Scientist: The target is a NUDIX domain-containing protein from Alphaproteobacteria: MNVTTKPNGVLTRALEYLRPAFVQAAALCLREGPRGLEVMLVKTFRRRHWITPKGWPMKDMTLAEAAAMEAWEEAGVRGRLHPEPVGAFTYTKLKKSGLPVQCRPHVFRIDVETVAEDYPEADRRERQWFPLPEAIEAVHNPDLKAMLRQL

The starting binder is a nanobody: EVQLVESGGGLVQPGGSLRLSCAASGRTGNIRFLAWYRQAPGKGRELVAGIHSSGSTNYADSVKGRFTISRDNAKNTLYLQMNSLRPEDTAVYYCVAFTLEPVSPGSKTYRFPFYWGQGTLVTVSS

Here is the predicted structure of the unmutated complex.
């Protein structure tokens, strides 16, 4: 029997959850410091989790270029961009409707050369350098933890 | 090395219009994205509008339908036409260039410097 249930039912939500993850770009911002390899992380607004700078693809930009834009906008980072992704992670985001969707940022390495104090999100987003072992413990996302362990 | 010089700011009444210009000079061939950012008093800088080297445009939701970004490639000049101005549009407006340059000839690794102009003040007051 073909079930023609109302669109906002449990079946509709289940099918939306099974959709492929939305593509994003993220920046793995690295430097060599006195404490060894260090990672620049930023804090999410709502959940207050430490994560890489990340954001949506931009039309006609590569994902690597989008990652560089987000590194600057969210963390004030400039440096050398590697165009091949180092990996990806997946996280769940709530849409305005309250529906969960999956997002999959592809992660691009940036060797940091400068860090600005005056940058777009300086007044509203926390950033911090972490030595790599501390960065692994600080991030919430398991895929991102695993990626950091490979460094 | 890219130099950016903004002009066209000023005092305008709500509902009015202004046209901002940004002249780009130097090594402009590596520019991938030109944009207007703005900074209101006590706030961070936010993207207002951008135009990619392909011609694709992006707008902040707060300005869609009111602002138009464009560029004149022959003059290396970026424009922002601002219509239906509101007091909350009061800010210093910055021209920004995002460039992509190989670290060395043949390198697959790129530098991505951002260049800022000095800004131009737009004041919208009733």
């Amino acid at each position: 029997m073909n079930v023609t249930t109302k669109p906002n039912g449990v079946l509709t939500r289940a099918l939306e959850y099974l959709r492929p993850a939305f593509v994003q770009a993220a920046a793995l911002c690295l430097r060599e410091g006195p404490r060894g390899l260090e990672v620049m992380l930023v804090k999410t607004f709502r959940r207050r989790h430490w994560i890489t700078p990340k954001g949506w693809p931009m039309k006609d930009m590569t994902l690597a270029e989008a990652a560089a834009m987000e590194a600057w906008e969210e963390a004030g980072v400039r440096g050398r961009l590697h165009p091949e992704p180092v990996g990806a992670f997946t996280y769940t985001k709530l849409k305005k409707s309250g529906l969960p969707v999956q997002c999959r940022p592809h992660v691009f390495r940036i060797d940091v050369e400068t860090v600005a104090e005056d940058y777009p999100e300086a007044d509203r987003r926390e950033r911090q350098w972490f030595p790599l072992p501390e960065a692994i413990e600080a991030v919430h996302n398991p895929d991102l933890k695993a990626m950091l362990r490979q460094l | 090395e890219v130099q950016l010089v903004e002009s066209g700011g000023g005092l305008v009444q709500p509902g009015g219009s202004l046209r901002l210009s940004c002249a780009a000079s130097g090594r402009t061939g590596n520019i991938r994205f030109l944009a207007w950012y703005r900074q209101a008093p006590g706030k961070g800088r936010e993207l207002v509008a951008g135009i990619h080297s392909s011609g694709s445009t992006n707008y902040a939701d707060s300005v869609k339908g009111r602002f138009t970004i464009s560029r004149d490639n022959a003059k290396n000049t970026l424009y922002l036409q601002m219509n239906s101005l509101r007091p909350e549009d009061t800010a210093v407006y910055y021209c920004v260039a995002f460039t992509l340059e190989p670290v060395s000839p043949g390198s697959k690794t790129y530098r991505f410097p951002f260049y800022w102009g000095q800004g131009t003040l737009v004041t919208v007051s009733s």

Numbering is sequential along each chain, with no antibody scheme. Where do they meet?

Colleague: The binder's CDR1 and CDR2 lie around the target's Met58 to Met61 loop. CDR3 covers the target helix bearing Ala68 and the strand around Leu81, while framework residues reach target Trp72 and Asp118. All structures and outcomes here are computed predictions, not experimental measurements.

Scientist: Each step is compared with the best design so far, the reference. What does p.Arg111Asn in the binder's CDR3 do?

Colleague: It is predicted to be deleterious. Arg111 forms a salt bridge with target Glu113, though it also sits near the positive target Arg80. Asparagine is shorter and uncharged, so losing that bridge is the likely cost, but the variant has no reliable pose.

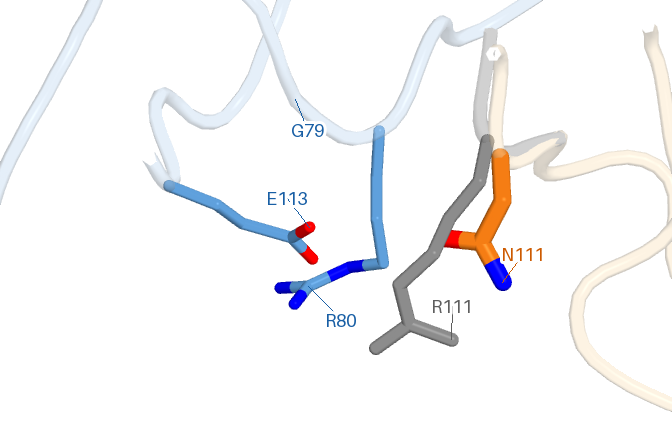
The p.Arg111Asn site, with the old side chain gray, the new one orange, and target Gly79, Arg80 and Glu113 blue. Only one of the repeated predictions is pictured each time, with dashes for its possible hydrogen bonds; the text goes by what most predictions agree on, which may be fewer bonds.

Scientist: What about p.Ser54Phe in CDR2?

Colleague: Computed binding goes down sharply. Ser54 hydrogen-bonds to target Asp60. Phenylalanine has no hydroxyl and may crowd that loop, although its placement is uncertain.

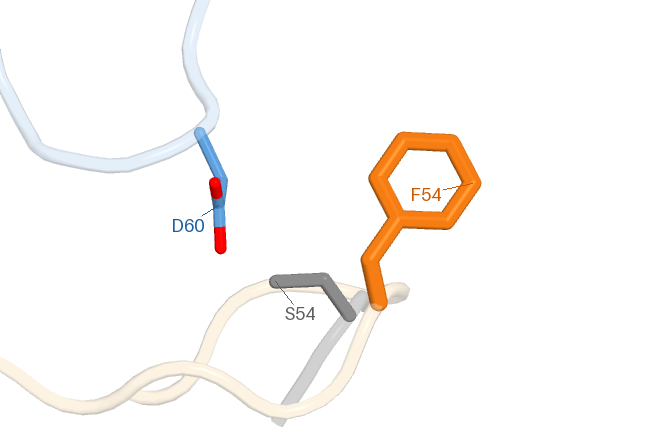
Binder p.Ser54Phe beside target Asp60.

Scientist: And p.Arg111Glu in CDR3?

Colleague: This is predicted to destabilize the complex greatly. No dependable pose emerges, but reversing the charge would plausibly turn attraction to target Glu113 into repulsion.

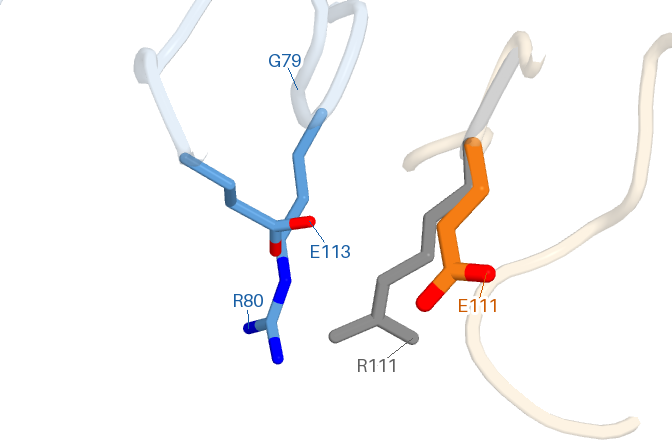
Binder p.Arg111Glu with target Gly79, Arg80 and Glu113.

Scientist: How does p.Phe98His in CDR3 fare?

Colleague: It is predicted to be strongly deleterious. Phe98 rests against target Met61, Glu65, Ala68 and Met69. Histidine's contacts are unresolved, but its smaller, more polar ring probably suits this largely nonpolar patch poorly.

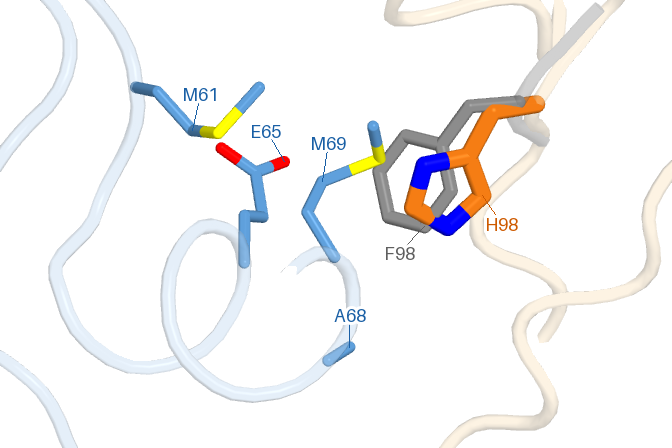
Binder p.Phe98His with target Met61, Glu65, Ala68 and Met69.

Scientist: Further along CDR3, what does p.Phe112Gln do?

Colleague: Computed binding falls steeply. Phe112 sits between the target's helix and strands, touching Ala68, Arg78, Gly79, Arg80, Leu81 and Ile110. The variant cannot be placed reliably; a polar amide is presumably a poor substitute for a broad hydrophobic ring.

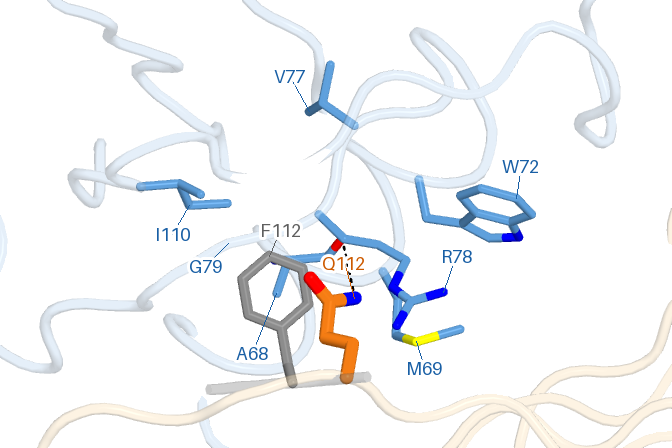
Binder p.Phe112Gln with target residues including Ala68, Val77 and Ile110.

Scientist: What happens with p.Arg111Gln?

Colleague: The replacement is predicted to be highly deleterious. Like asparagine and glutamate, glutamine lacks the positive charge to pair with target Glu113, which suggests a shared cause. Without a trustworthy pose, contacts cannot explain why it fares worse than asparagine.

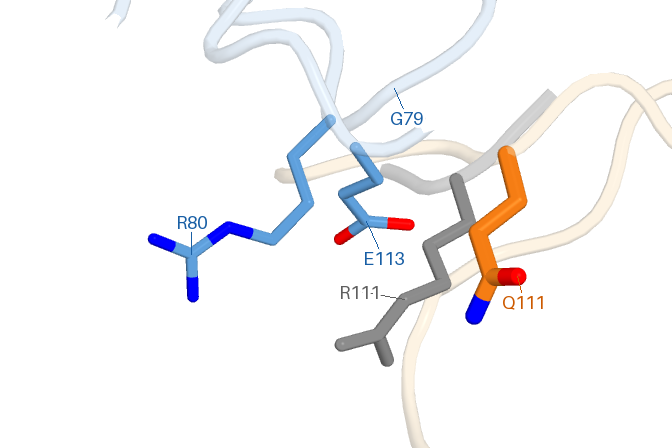
Binder p.Arg111Gln with target Gly79, Arg80 and Glu113.

Scientist: And p.Phe112Ser?

Colleague: A large destabilization is predicted. The new arrangement is uncertain, but a small, polar serine would probably leave the space between target Ala68 and Ile110 unfilled.

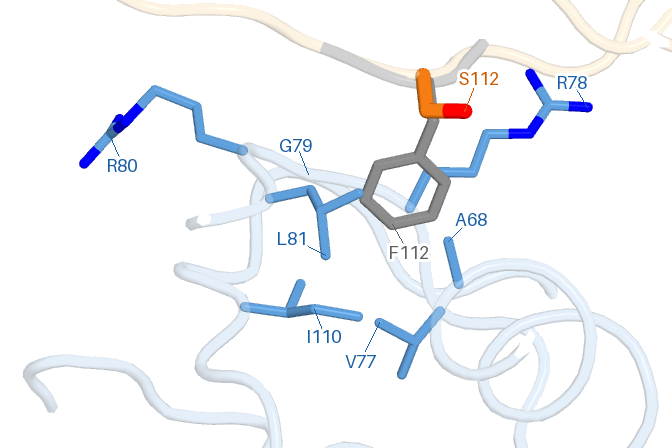
Binder p.Phe112Ser laid onto the reference pose, near target Ala68, Leu81 and Ile110.

Scientist: What does p.Thr109Arg in CDR3 do?

Colleague: Computed binding goes far down. Thr109 lies against target His82. A long, positive arginine might crowd that strand or repel nearby target Arg80, though there is no firm pose to confirm either.

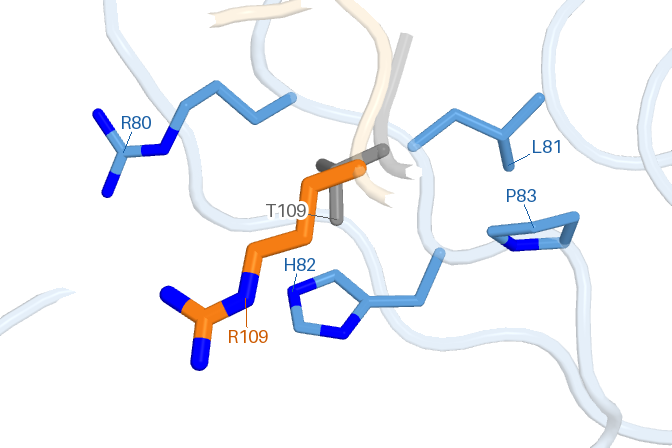
Binder p.Thr109Arg with target Arg80, Leu81, His82 and Pro83.

Scientist: How about p.Phe33Asp in CDR1?

Colleague: It is predicted to destabilize the complex severely. Phe33 nestles against target Met58, Met61 and Met69. Methionines pack well around aromatic rings and offer a carboxylate little in exchange for its water. That is the likely problem, though the new contacts are unknown.

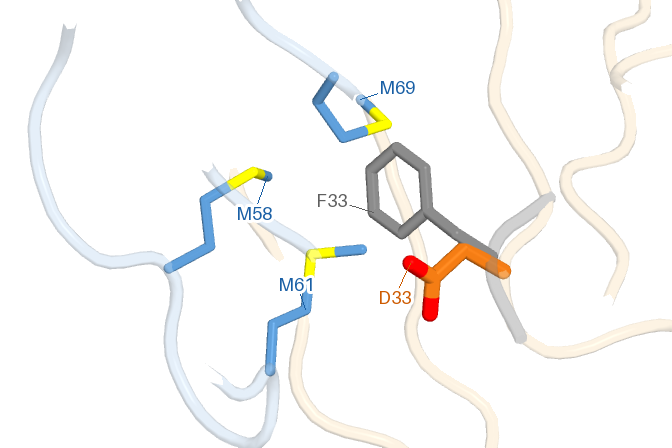
Binder p.Phe33Asp laid onto the reference pose, with target Met58, Met61 and Met69.

Scientist: And p.Ser56Asp in CDR2?

Colleague: Computed binding goes down. Ser56 touches target Lys59 and hydrogen-bonds to target Asp60. Aspartate's position is unclear, but it would replace a hydrogen-bond donor with a charge that may repel Asp60.

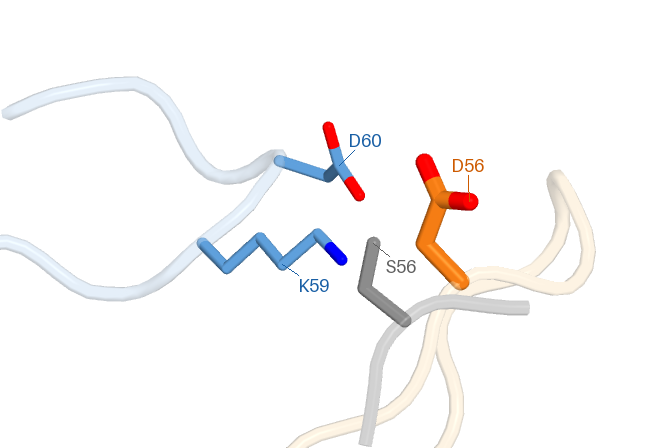
Binder p.Ser56Asp with target Lys59 and Asp60.

Scientist: How does p.Phe112Ile in CDR3 fare?

Colleague: It is predicted to be strongly deleterious, leaving the starting design as the reference. The pose is unreliable, but hydrophobicity alone seems insufficient: branched isoleucine probably cannot fill the pocket as a flat ring does.

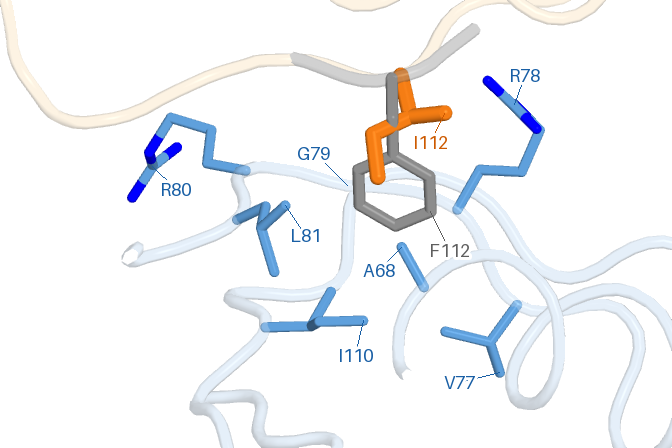
Binder p.Phe112Ile with target residues including Ala68, Leu81 and Ile110.

Scientist: What does p.His52Leu in CDR2 do?

Colleague: It is predicted to be beneficial, and this design becomes the reference. His52 contacts target Asp60 and Met61 and hydrogen-bonds to the Asp60 backbone. Leucine gives up that bond but keeps the packing, perhaps making a better nonpolar neighbor for methionine. Elsewhere, binder Trp116 gains contact with target Pro120, binder Phe33 and Phe98 lose target Met61, and binder Ser54 loses its hydrogen bond to target Asp60, so the contacts only partly explain the gain.

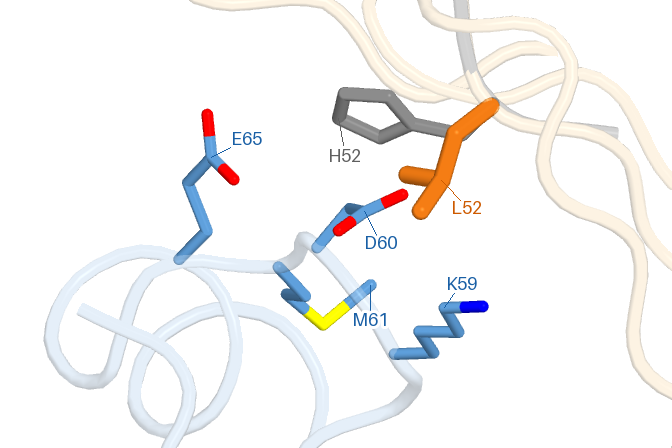
Binder p.His52Leu with target Lys59, Asp60, Met61 and Glu65.

Scientist: And p.Tyr110Arg in CDR3?

Colleague: Computed binding drops sharply. Both residues make the same backbone hydrogen bond with target Leu81. Binder Arg32 and Ser54 gain hydrogen bonds to target Asp60, while binder Ser56 stops packing against it. Target Pro120 loses its backbone bond with binder Arg45 and its contact with binder Trp116. Those distant losses may matter, but the local contacts do not explain the drop.

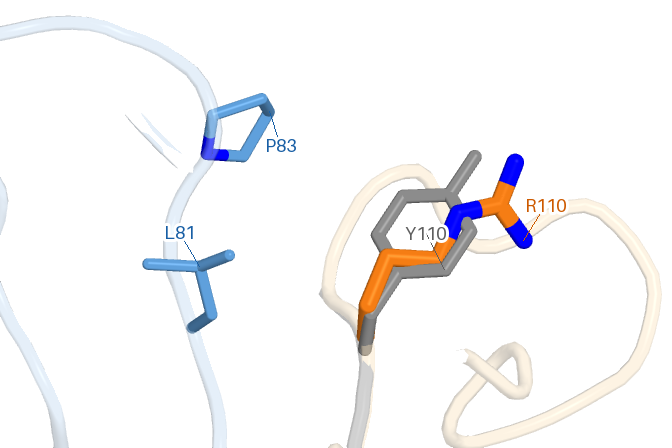
Binder p.Tyr110Arg with target Leu81 and Pro83.

Scientist: What about p.Ser54Gly in CDR2?

Colleague: This is predicted to destabilize the complex greatly. In this reference, serine only grazes target Asp60, as does glycine. Binder Ser56 gains contact with target Lys59, but binder Phe33 and Asn58 lose target Met58, and binder Arg45 loses its backbone bond with target Pro120. Since phenylalanine also fares badly, serine may support a loop shape that neither a bulky nor a very flexible residue preserves.

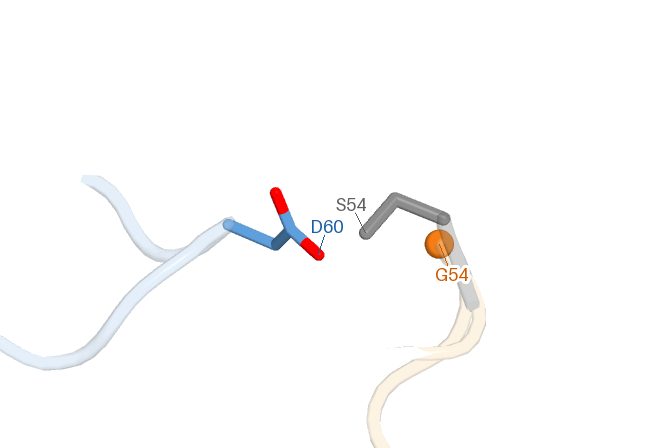
Binder p.Ser54Gly beside target Asp60.

Scientist: What happens with p.Phe112Leu in CDR3?

Colleague: Computed binding goes far down. Leucine's contacts cannot be assigned with confidence. Like isoleucine, it is nonpolar but presumably lacks the ring's reach across target Ala68, Leu81 and Ile110.

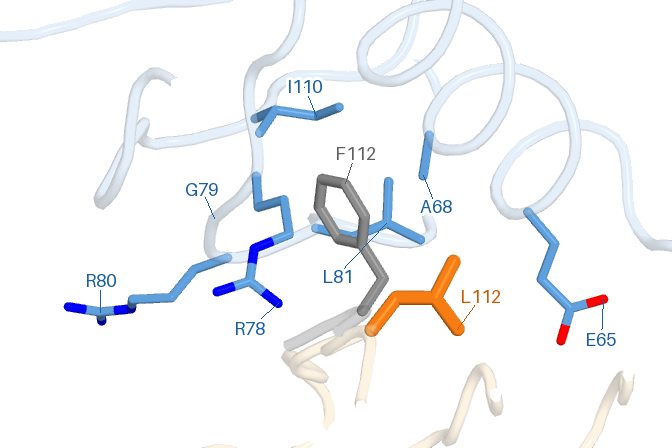
Binder p.Phe112Leu with target residues including Ala68, Leu81 and Ile110.

Scientist: And p.Phe112Pro?

Colleague: The replacement is predicted to be severely deleterious. The structure is uncertain, but proline would likely leave much of the same pocket empty and could distort the CDR3 backbone.

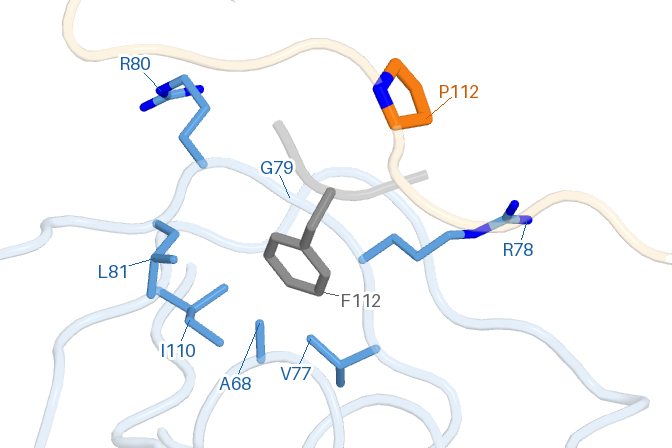
Binder p.Phe112Pro laid onto the reference pose, near target Ala68, Gly79 and Ile110.

Scientist: How does p.Asn58His in CDR2 fare?

Colleague: Computed binding goes up, and His58 joins Leu52 in the reference. Both asparagine and histidine touch target Met58, but the ring may offer it a broader surface. Binder Ser54 also regains its hydrogen bond and packing with target Asp60, while binder Leu52 loses contact with Asp60 and binder Trp116 with target Pro120.

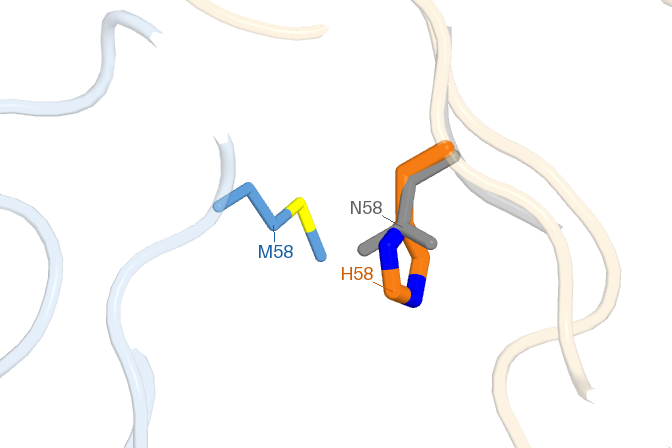
Binder p.Asn58His beside target Met58.

Scientist: What does p.Pro113Asp in CDR3 do?

Colleague: It is predicted to stabilize the complex greatly, and it is kept. Proline only brushes target Arg78, whereas aspartate lies against it and forms a salt bridge, the likely source of the gain. Binder Arg32 adds contacts with target Asp60 and Glu65, and binder Tyr37 with target Trp72. Binder Ser54 lets go of Asp60, and binder Gly44 loses a backbone hydrogen bond to target Asp123.

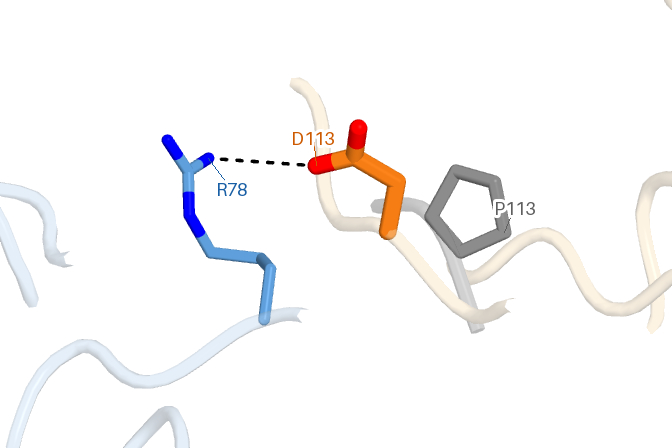
Binder p.Pro113Asp beside target Arg78.

Scientist: Which design is best overall?

Colleague: The one carrying p.His52Leu, p.Asn58His and p.Pro113Asp. Its interface is confidently modelled, and its computed binding is far above the start's. Its sequence is: EVQLVESGGGLVQPGGSLRLSCAASGRTGNIRFLAWYRQAPGKGRELVAGILSSGSTHYADSVKGRFTISRDNAKNTLYLQMNSLRPEDTAVYYCVAFTLEPVSPGSKTYRFDFYWGQGTLVTVSS

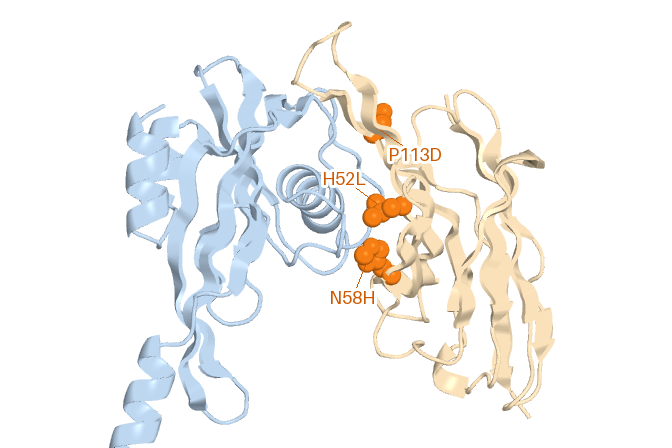
The final complex, with the target pale blue, the binder pale orange and the replaced side chains as orange spheres.

Scientist: So what does this target want from a binder?

Colleague: The predictions favor an aromatic core. Binder Phe112 fills the pocket by target Ala68, Leu81 and Ile110, Phe33 meets the target's methionines, and Phe98 rests on its helix. Around that core they favor matched charges: binder Arg111 for target Glu113, and binder Asp113 for target Arg78. In CDR2 they prefer nonpolar Leu52, the His58 ring against target Met58, and small serines at 54 and 56 near target Asp60. Binder Arg32, Tyr37, Arg45, Phe114 and Trp116 also make modelled contacts, though no step tests them.

They disfavor polar replacements for those three phenylalanines, and even aliphatic ones at binder position 112. They also argue against removing the positive charge at 111, placing arginine at 109 or 110, adding an acid at 56, or putting a bulky ring or glycine at 54.